# Reading a nanobody interface, one mutation at a time

The target is a HIT family protein from Agreia: MTTSEIGLYSDTRFPGRCIVTLRDHFDHLSDVPALELMTFMEEIQFSVDAIKNATTCSRVNVAILGNAESHVHAHLIPRFPEEESLPNKAPWEDPRPKKPLSQSDEDLLVEKIRAGLEPALTSSQVRTTRLIGRRKPHLPKPLNTDMPLFGLLSDSEILS

The binder is a nanobody, which starts as: QVQLQESGGGLVQAGGSLRLSCAASGSISSIYANDWDRQAPGKQRELVATILKDGRPLYADSVKGRFTISRDNAKNTVYLQMNSLKPEDTAVYYCNALAYEGSRRATTYWGQGTQVTVSS

The site is mostly helical: one target stretch presents E42, F46, D49 and N53, and another runs through L108, E111 and K112 to P119. Numbering is sequential along each chain, not by an antibody scheme. Every structure and change in binding here is computed, never measured. Each design is compared with the baseline, the best so far.

## 1. T50E

Binder T50, in CDR2, rests against target L108. Does T50E gain or lose affinity?

It is predicted to lose a great deal, and no reliable binding pose emerges. A charged carboxylate probably sits badly beside leucine.

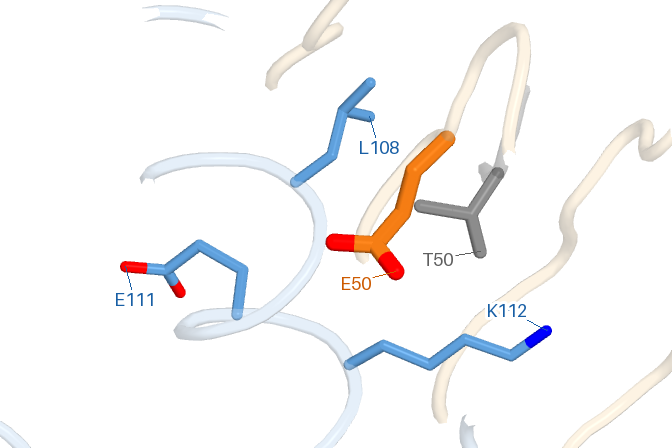
T50E beside target L108, E111 and K112, with the old side chain gray, the new orange and target residues blue. Each close-up shows one of several predicted models, with close polar atoms joined by dashes; a bond that most other predictions lack is treated as absent in the text.

## 2. D35Q

In CDR1, D35 lies against target K112 and forms a salt bridge with it. Suppose glutamine were there: would the binder be poorer?

Yes, far poorer in the prediction, with its placement uncertain. Glutamine gives up the charge pairing and apparently offers nothing in exchange.

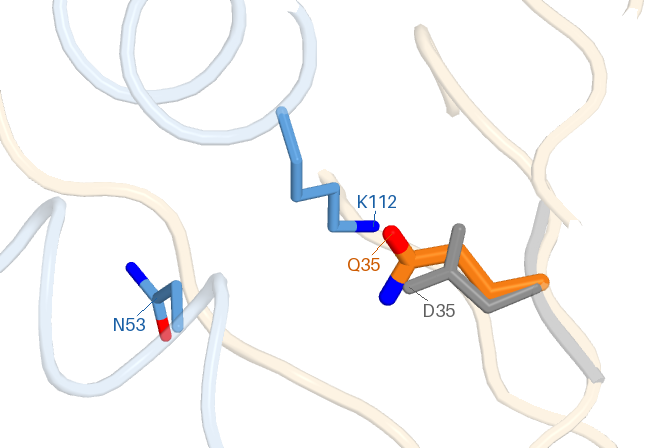
D35Q, laid onto the earlier design's pose, with target N53 and K112.

## 3. A33E

CDR1's A33 only grazes target K112. Does A33E hurt binding?

Yes, predicted binding suffers badly, and the pose is unresolved. An acid near lysine sounds attractive, but there may be no room for glutamate.

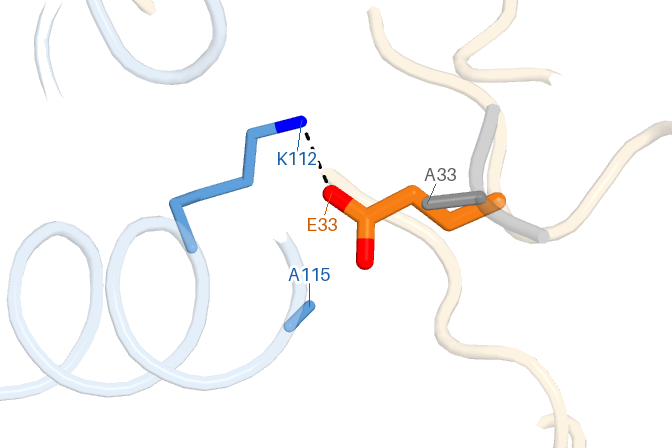
A33E with target K112 and A115.

## 4. R105E

R105, in CDR3, leans on target D49 and makes a salt bridge to it. How would you characterise R105E?

Unfavourable: computed binding falls, with no dependable pose. Reversing the charge likely turns attraction into repulsion.

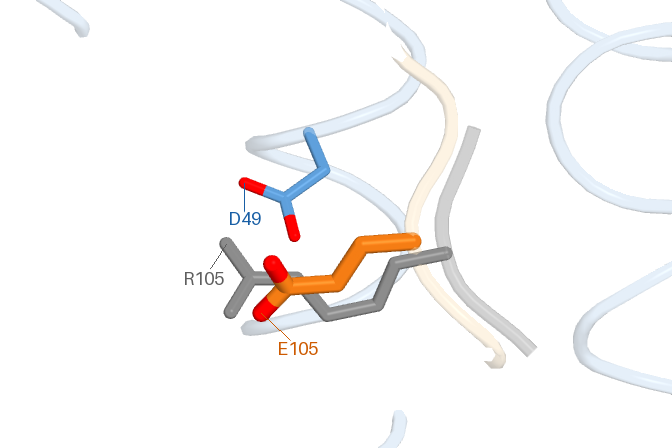
R105E with target D49.

## 5. D35L

Return to D35, the partner of target K112. What verdict would you give leucine?

Strongly unfavourable in the model, which cannot place the binder with confidence. A branched, greasy side chain seemingly fails to replace the salt bridge.

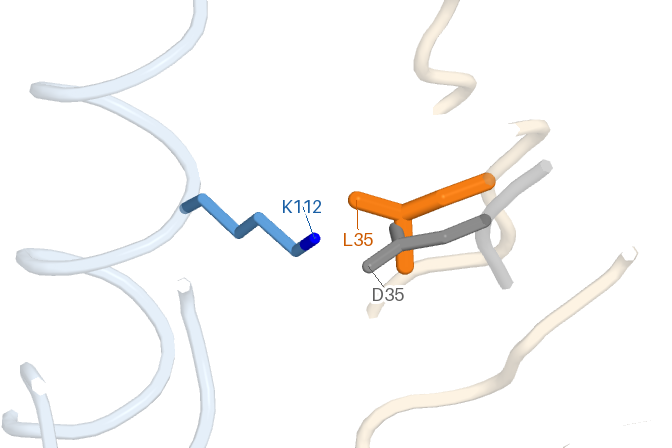
D35L with target K112.

## 6. L58M

CDR2's L58 nestles against target L108 and E111. Tell me, does L58M gain or lose affinity?

Predicted affinity drops sharply, and no trustworthy pose remains. Methionine is also hydrophobic, so leucine's shape may be what matters.

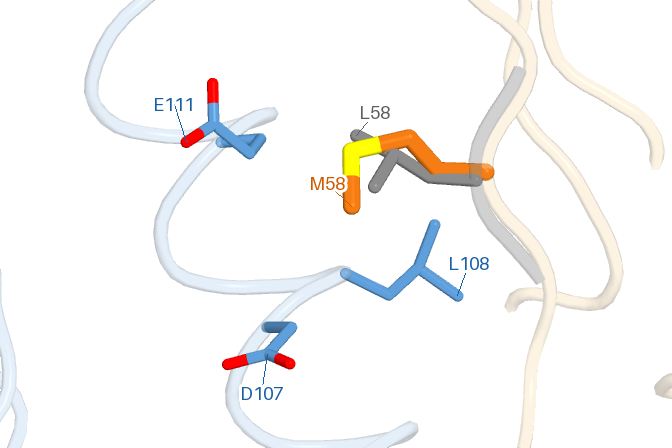
L58M with target D107, L108 and E111.

## 7. Y32I

Y32, in CDR1, touches target E118. Suppose it were isoleucine: would the binder be poorer?

No, a better one is predicted, and Y32I enters the baseline. I32 meets target P119, while binder W110 replaces R45 against target T56. A compact hydrophobe plausibly suits proline's nonpolar ring.

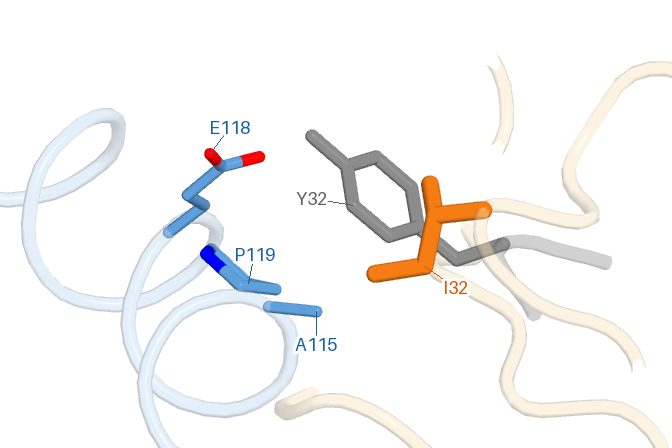
Y32I with target A115, E118 and P119.

## 8. K53R

CDR2's K53 has no lasting contact with the target. Does K53R hurt binding?

No, computed binding is essentially unchanged, and the baseline keeps lysine. Arginine preserves the charge and finds no steady partner either, although binder R105 loses touch with target F46.

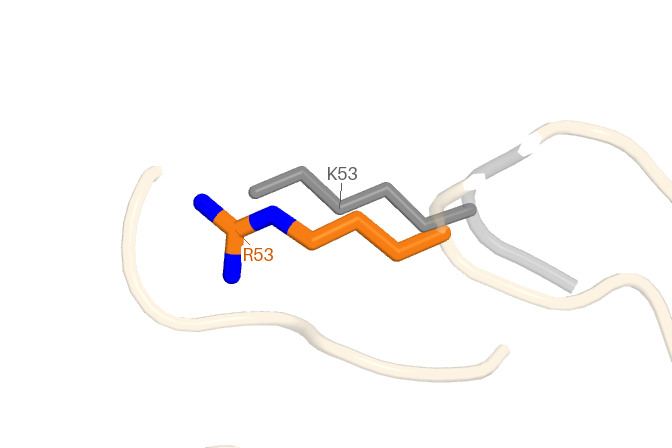
K53R, with no target residue near enough to draw.

## 9. D35Y

D35 still pairs with target K112. How would you characterise the effect of tyrosine here?

Favourable: predicted binding improves, and D35Y joins Y32I in the baseline. Y35 lies against K112, and binder D37 takes over the salt bridge. Binder L47 gains target L109 and R45 regains target T56, while some contacts go, including binder R56's bridge to target E111. Perhaps the ring offers lysine a broad face that glutamine and leucine cannot.

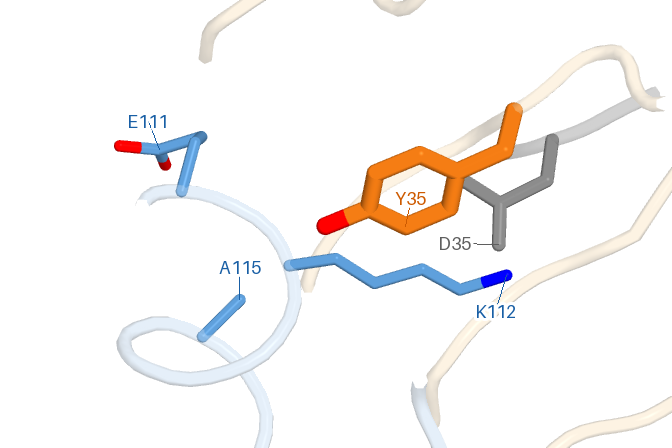
D35Y with target E111, K112 and A115.

## 10. A106M

CDR3's A106 sits against target G116 and P119, its backbone hydrogen-bonded to target N53. What is your verdict on methionine?

Predicted binding goes far down. M106 keeps those contacts, but three others disappear: binder I32 with target P119, binder R104 with target E42, and binder T108 with target N53. The extra bulk probably displaces its neighbours.

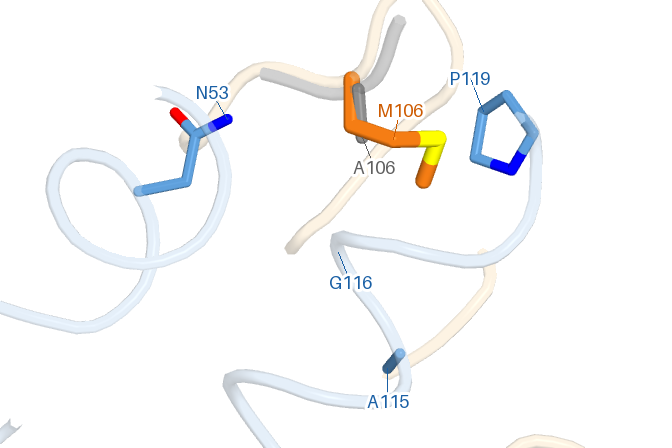
A106M with target N53, A115, G116 and P119.

## 11. Y100F

Y100, in CDR3, rests on target P119. Does Y100F gain or lose affinity?

It loses affinity in the model. F100 still meets P119, but binder A106 no longer does. The hydroxyl may help seat the loop; in the starting design it bonds to the backbone of target A115 and G116.

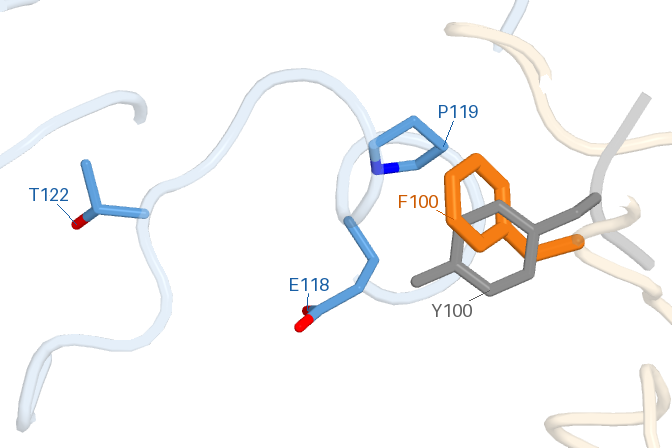
Y100F with target E118, P119 and T122.

## 12. R104V

CDR3's R104 makes a salt bridge to target E42, touches target F46 and shares a backbone hydrogen bond with target A120. Would valine make a poorer binder?

Yes, a poorer one is expected. V104 merely brushes target P119, which binder I32 and A106 both release, though binder Y100 gains hydrogen bonds to the backbone of target A115 and G116. Valine presumably lacks the necessary reach and charge.

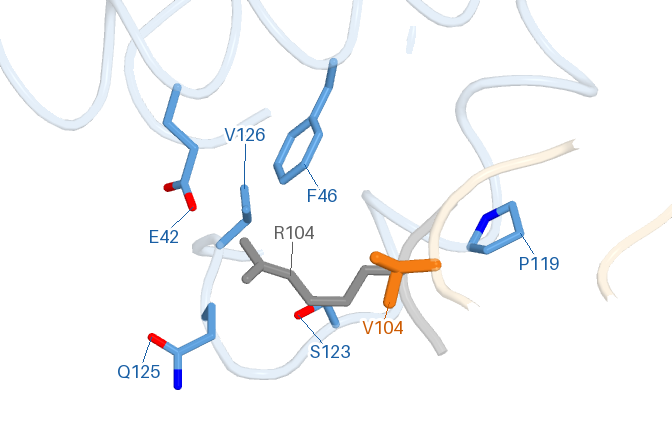
R104V with target E42, F46, P119, S123, Q125 and V126.

## 13. R104L

Consider R104 again, with its links to target E42, F46 and A120. Does leucine hurt binding?

Yes, computed binding weakens. L104 settles against target S123 instead, and binder L47 loses target L109. Neither hydrophobe pairs with E42, suggesting that arginine's long, charged side chain matters.

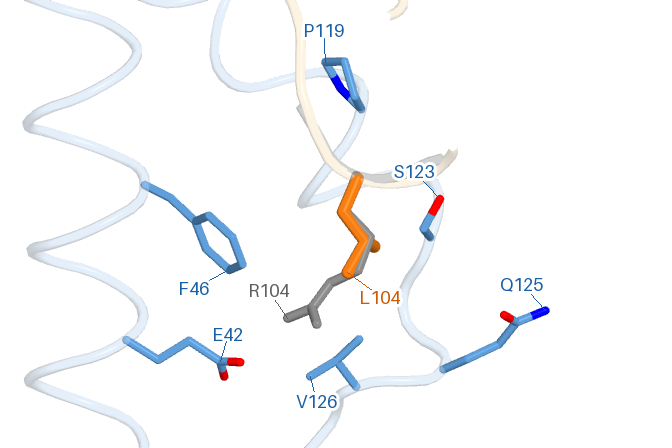
R104L with target E42, F46, P119, S123, Q125 and V126.

## 14. L58F

L58 still contacts target L108 and E111. How would you characterise L58F?

Unfavourable: modelled binding suffers. F58 keeps both partners, but binder D37, L47 and T50 lose target K112, L109 and L108, respectively. As with methionine, a differently shaped hydrophobe seems to upset a close fit.

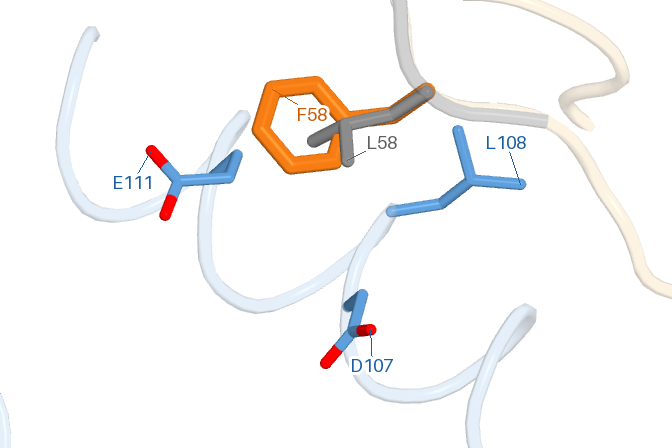
L58F with target D107, L108 and E111.

## 15. N34E

CDR1's N34 makes no consistent target contact. What verdict would you give N34E?

Favourable; predicted binding goes up, and N34E is carried forward. E34 has no steady partner either. Binder I32 gains target E118 and binder L58 gains target D107, while binder T108 loses a hydrogen bond to target N53's backbone. The effect may be indirect; the contacts do not settle why.

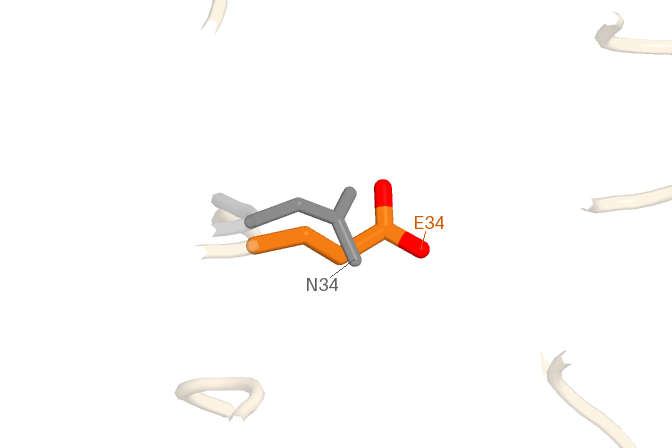
N34E, with no target residue near enough to draw.

## 16. Y59L

Y59, in CDR2, just skims target S104 and L108. Does Y59L gain or lose affinity?

Neither; predicted affinity is about the same, and tyrosine stays. L59 skims the same residues, so this position probably contributes little.

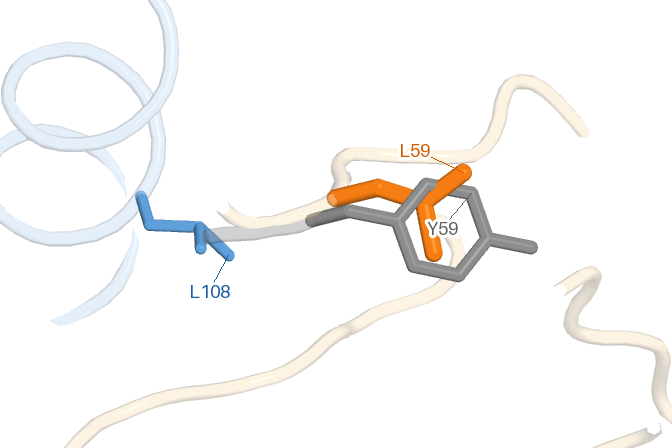
Y59L with target L108.

## 17. Y35N

The baseline's Y35 lies along target K112. Suppose asparagine replaced it: would the binder be poorer?

Yes, much poorer by computation, with no convincing pose. Like glutamine and leucine, asparagine has neither aspartate's charge nor tyrosine's ring, which may explain all three losses.

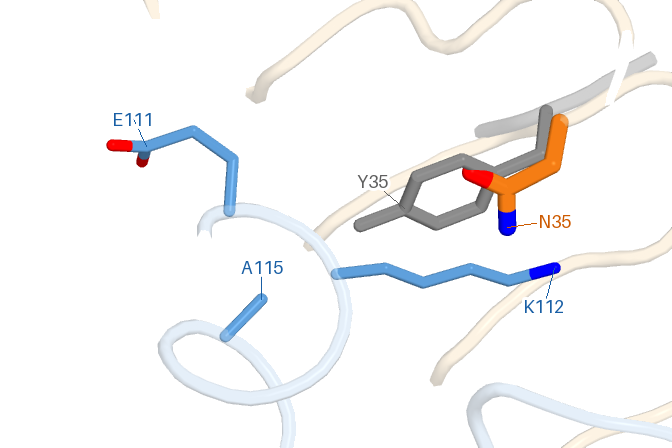
Y35N with target E111, K112 and A115.

## 18. R105L

R105 now touches target F46 and bridges to target D49. Does R105L hurt binding?

Yes, predicted binding declines. L105 keeps F46 but loses the bridge; binder I32 also releases target A115 and E118, and binder L98 releases target N53. Together with R105E, this suggests that the positive charge matters.

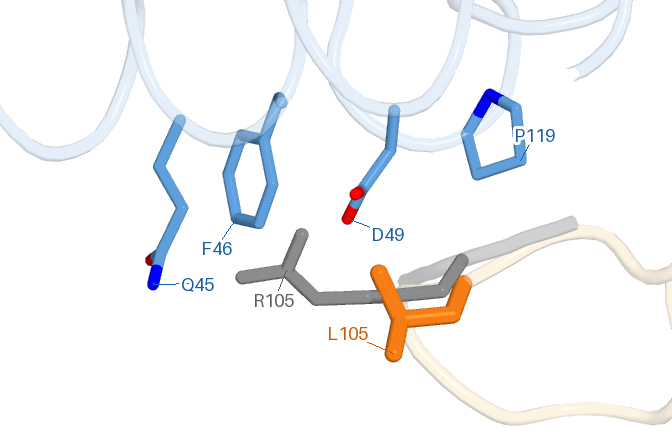
R105L with target Q45, F46, D49 and P119.

## What does this target want?

The best design carries Y32I, N34E and D35Y. Its interface is confidently modelled, and its predicted binding is far better than at the start.

Its sequence is: QVQLQESGGGLVQAGGSLRLSCAASGSISSIIAEYWDRQAPGKQRELVATILKDGRPLYADSVKGRFTISRDNAKNTVYLQMNSLKPEDTAVYYCNALAYEGSRRATTYWGQGTQVTVSS

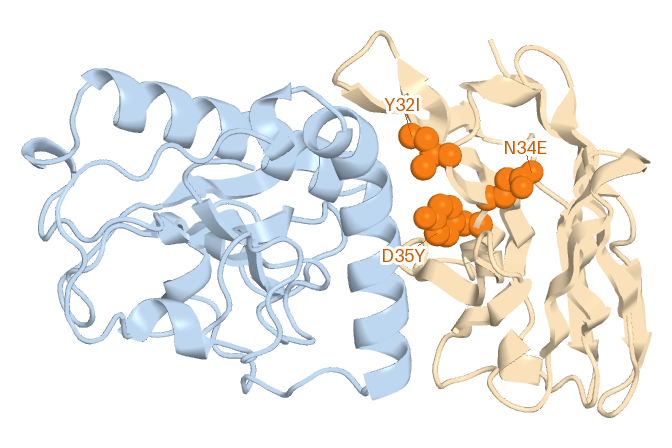
The final complex, target pale blue and binder pale orange, with side chains that differ from the start as orange spheres.

Around target K112, the predictions favor tyrosine at binder position 35, with binder D37 supplying the salt bridge. Near target P119, they favor isoleucine at binder 32, tyrosine at 100 and a small alanine at 106. Against target L108, they prefer binder T50 and L58 to the replacements tried. Arginines at binder 104 and 105 suit target E42 and D49, flanking F46. Glutamate at binder 34 is favored for reasons that remain unclear, while the swaps at 53 and 59 make little difference.

The predictions argue against glutamate at binder 33 or 50, neutral nonaromatic residues at 35, reshaping L58, enlarging A106, removing Y100's hydroxyl, or giving up either arginine's charge.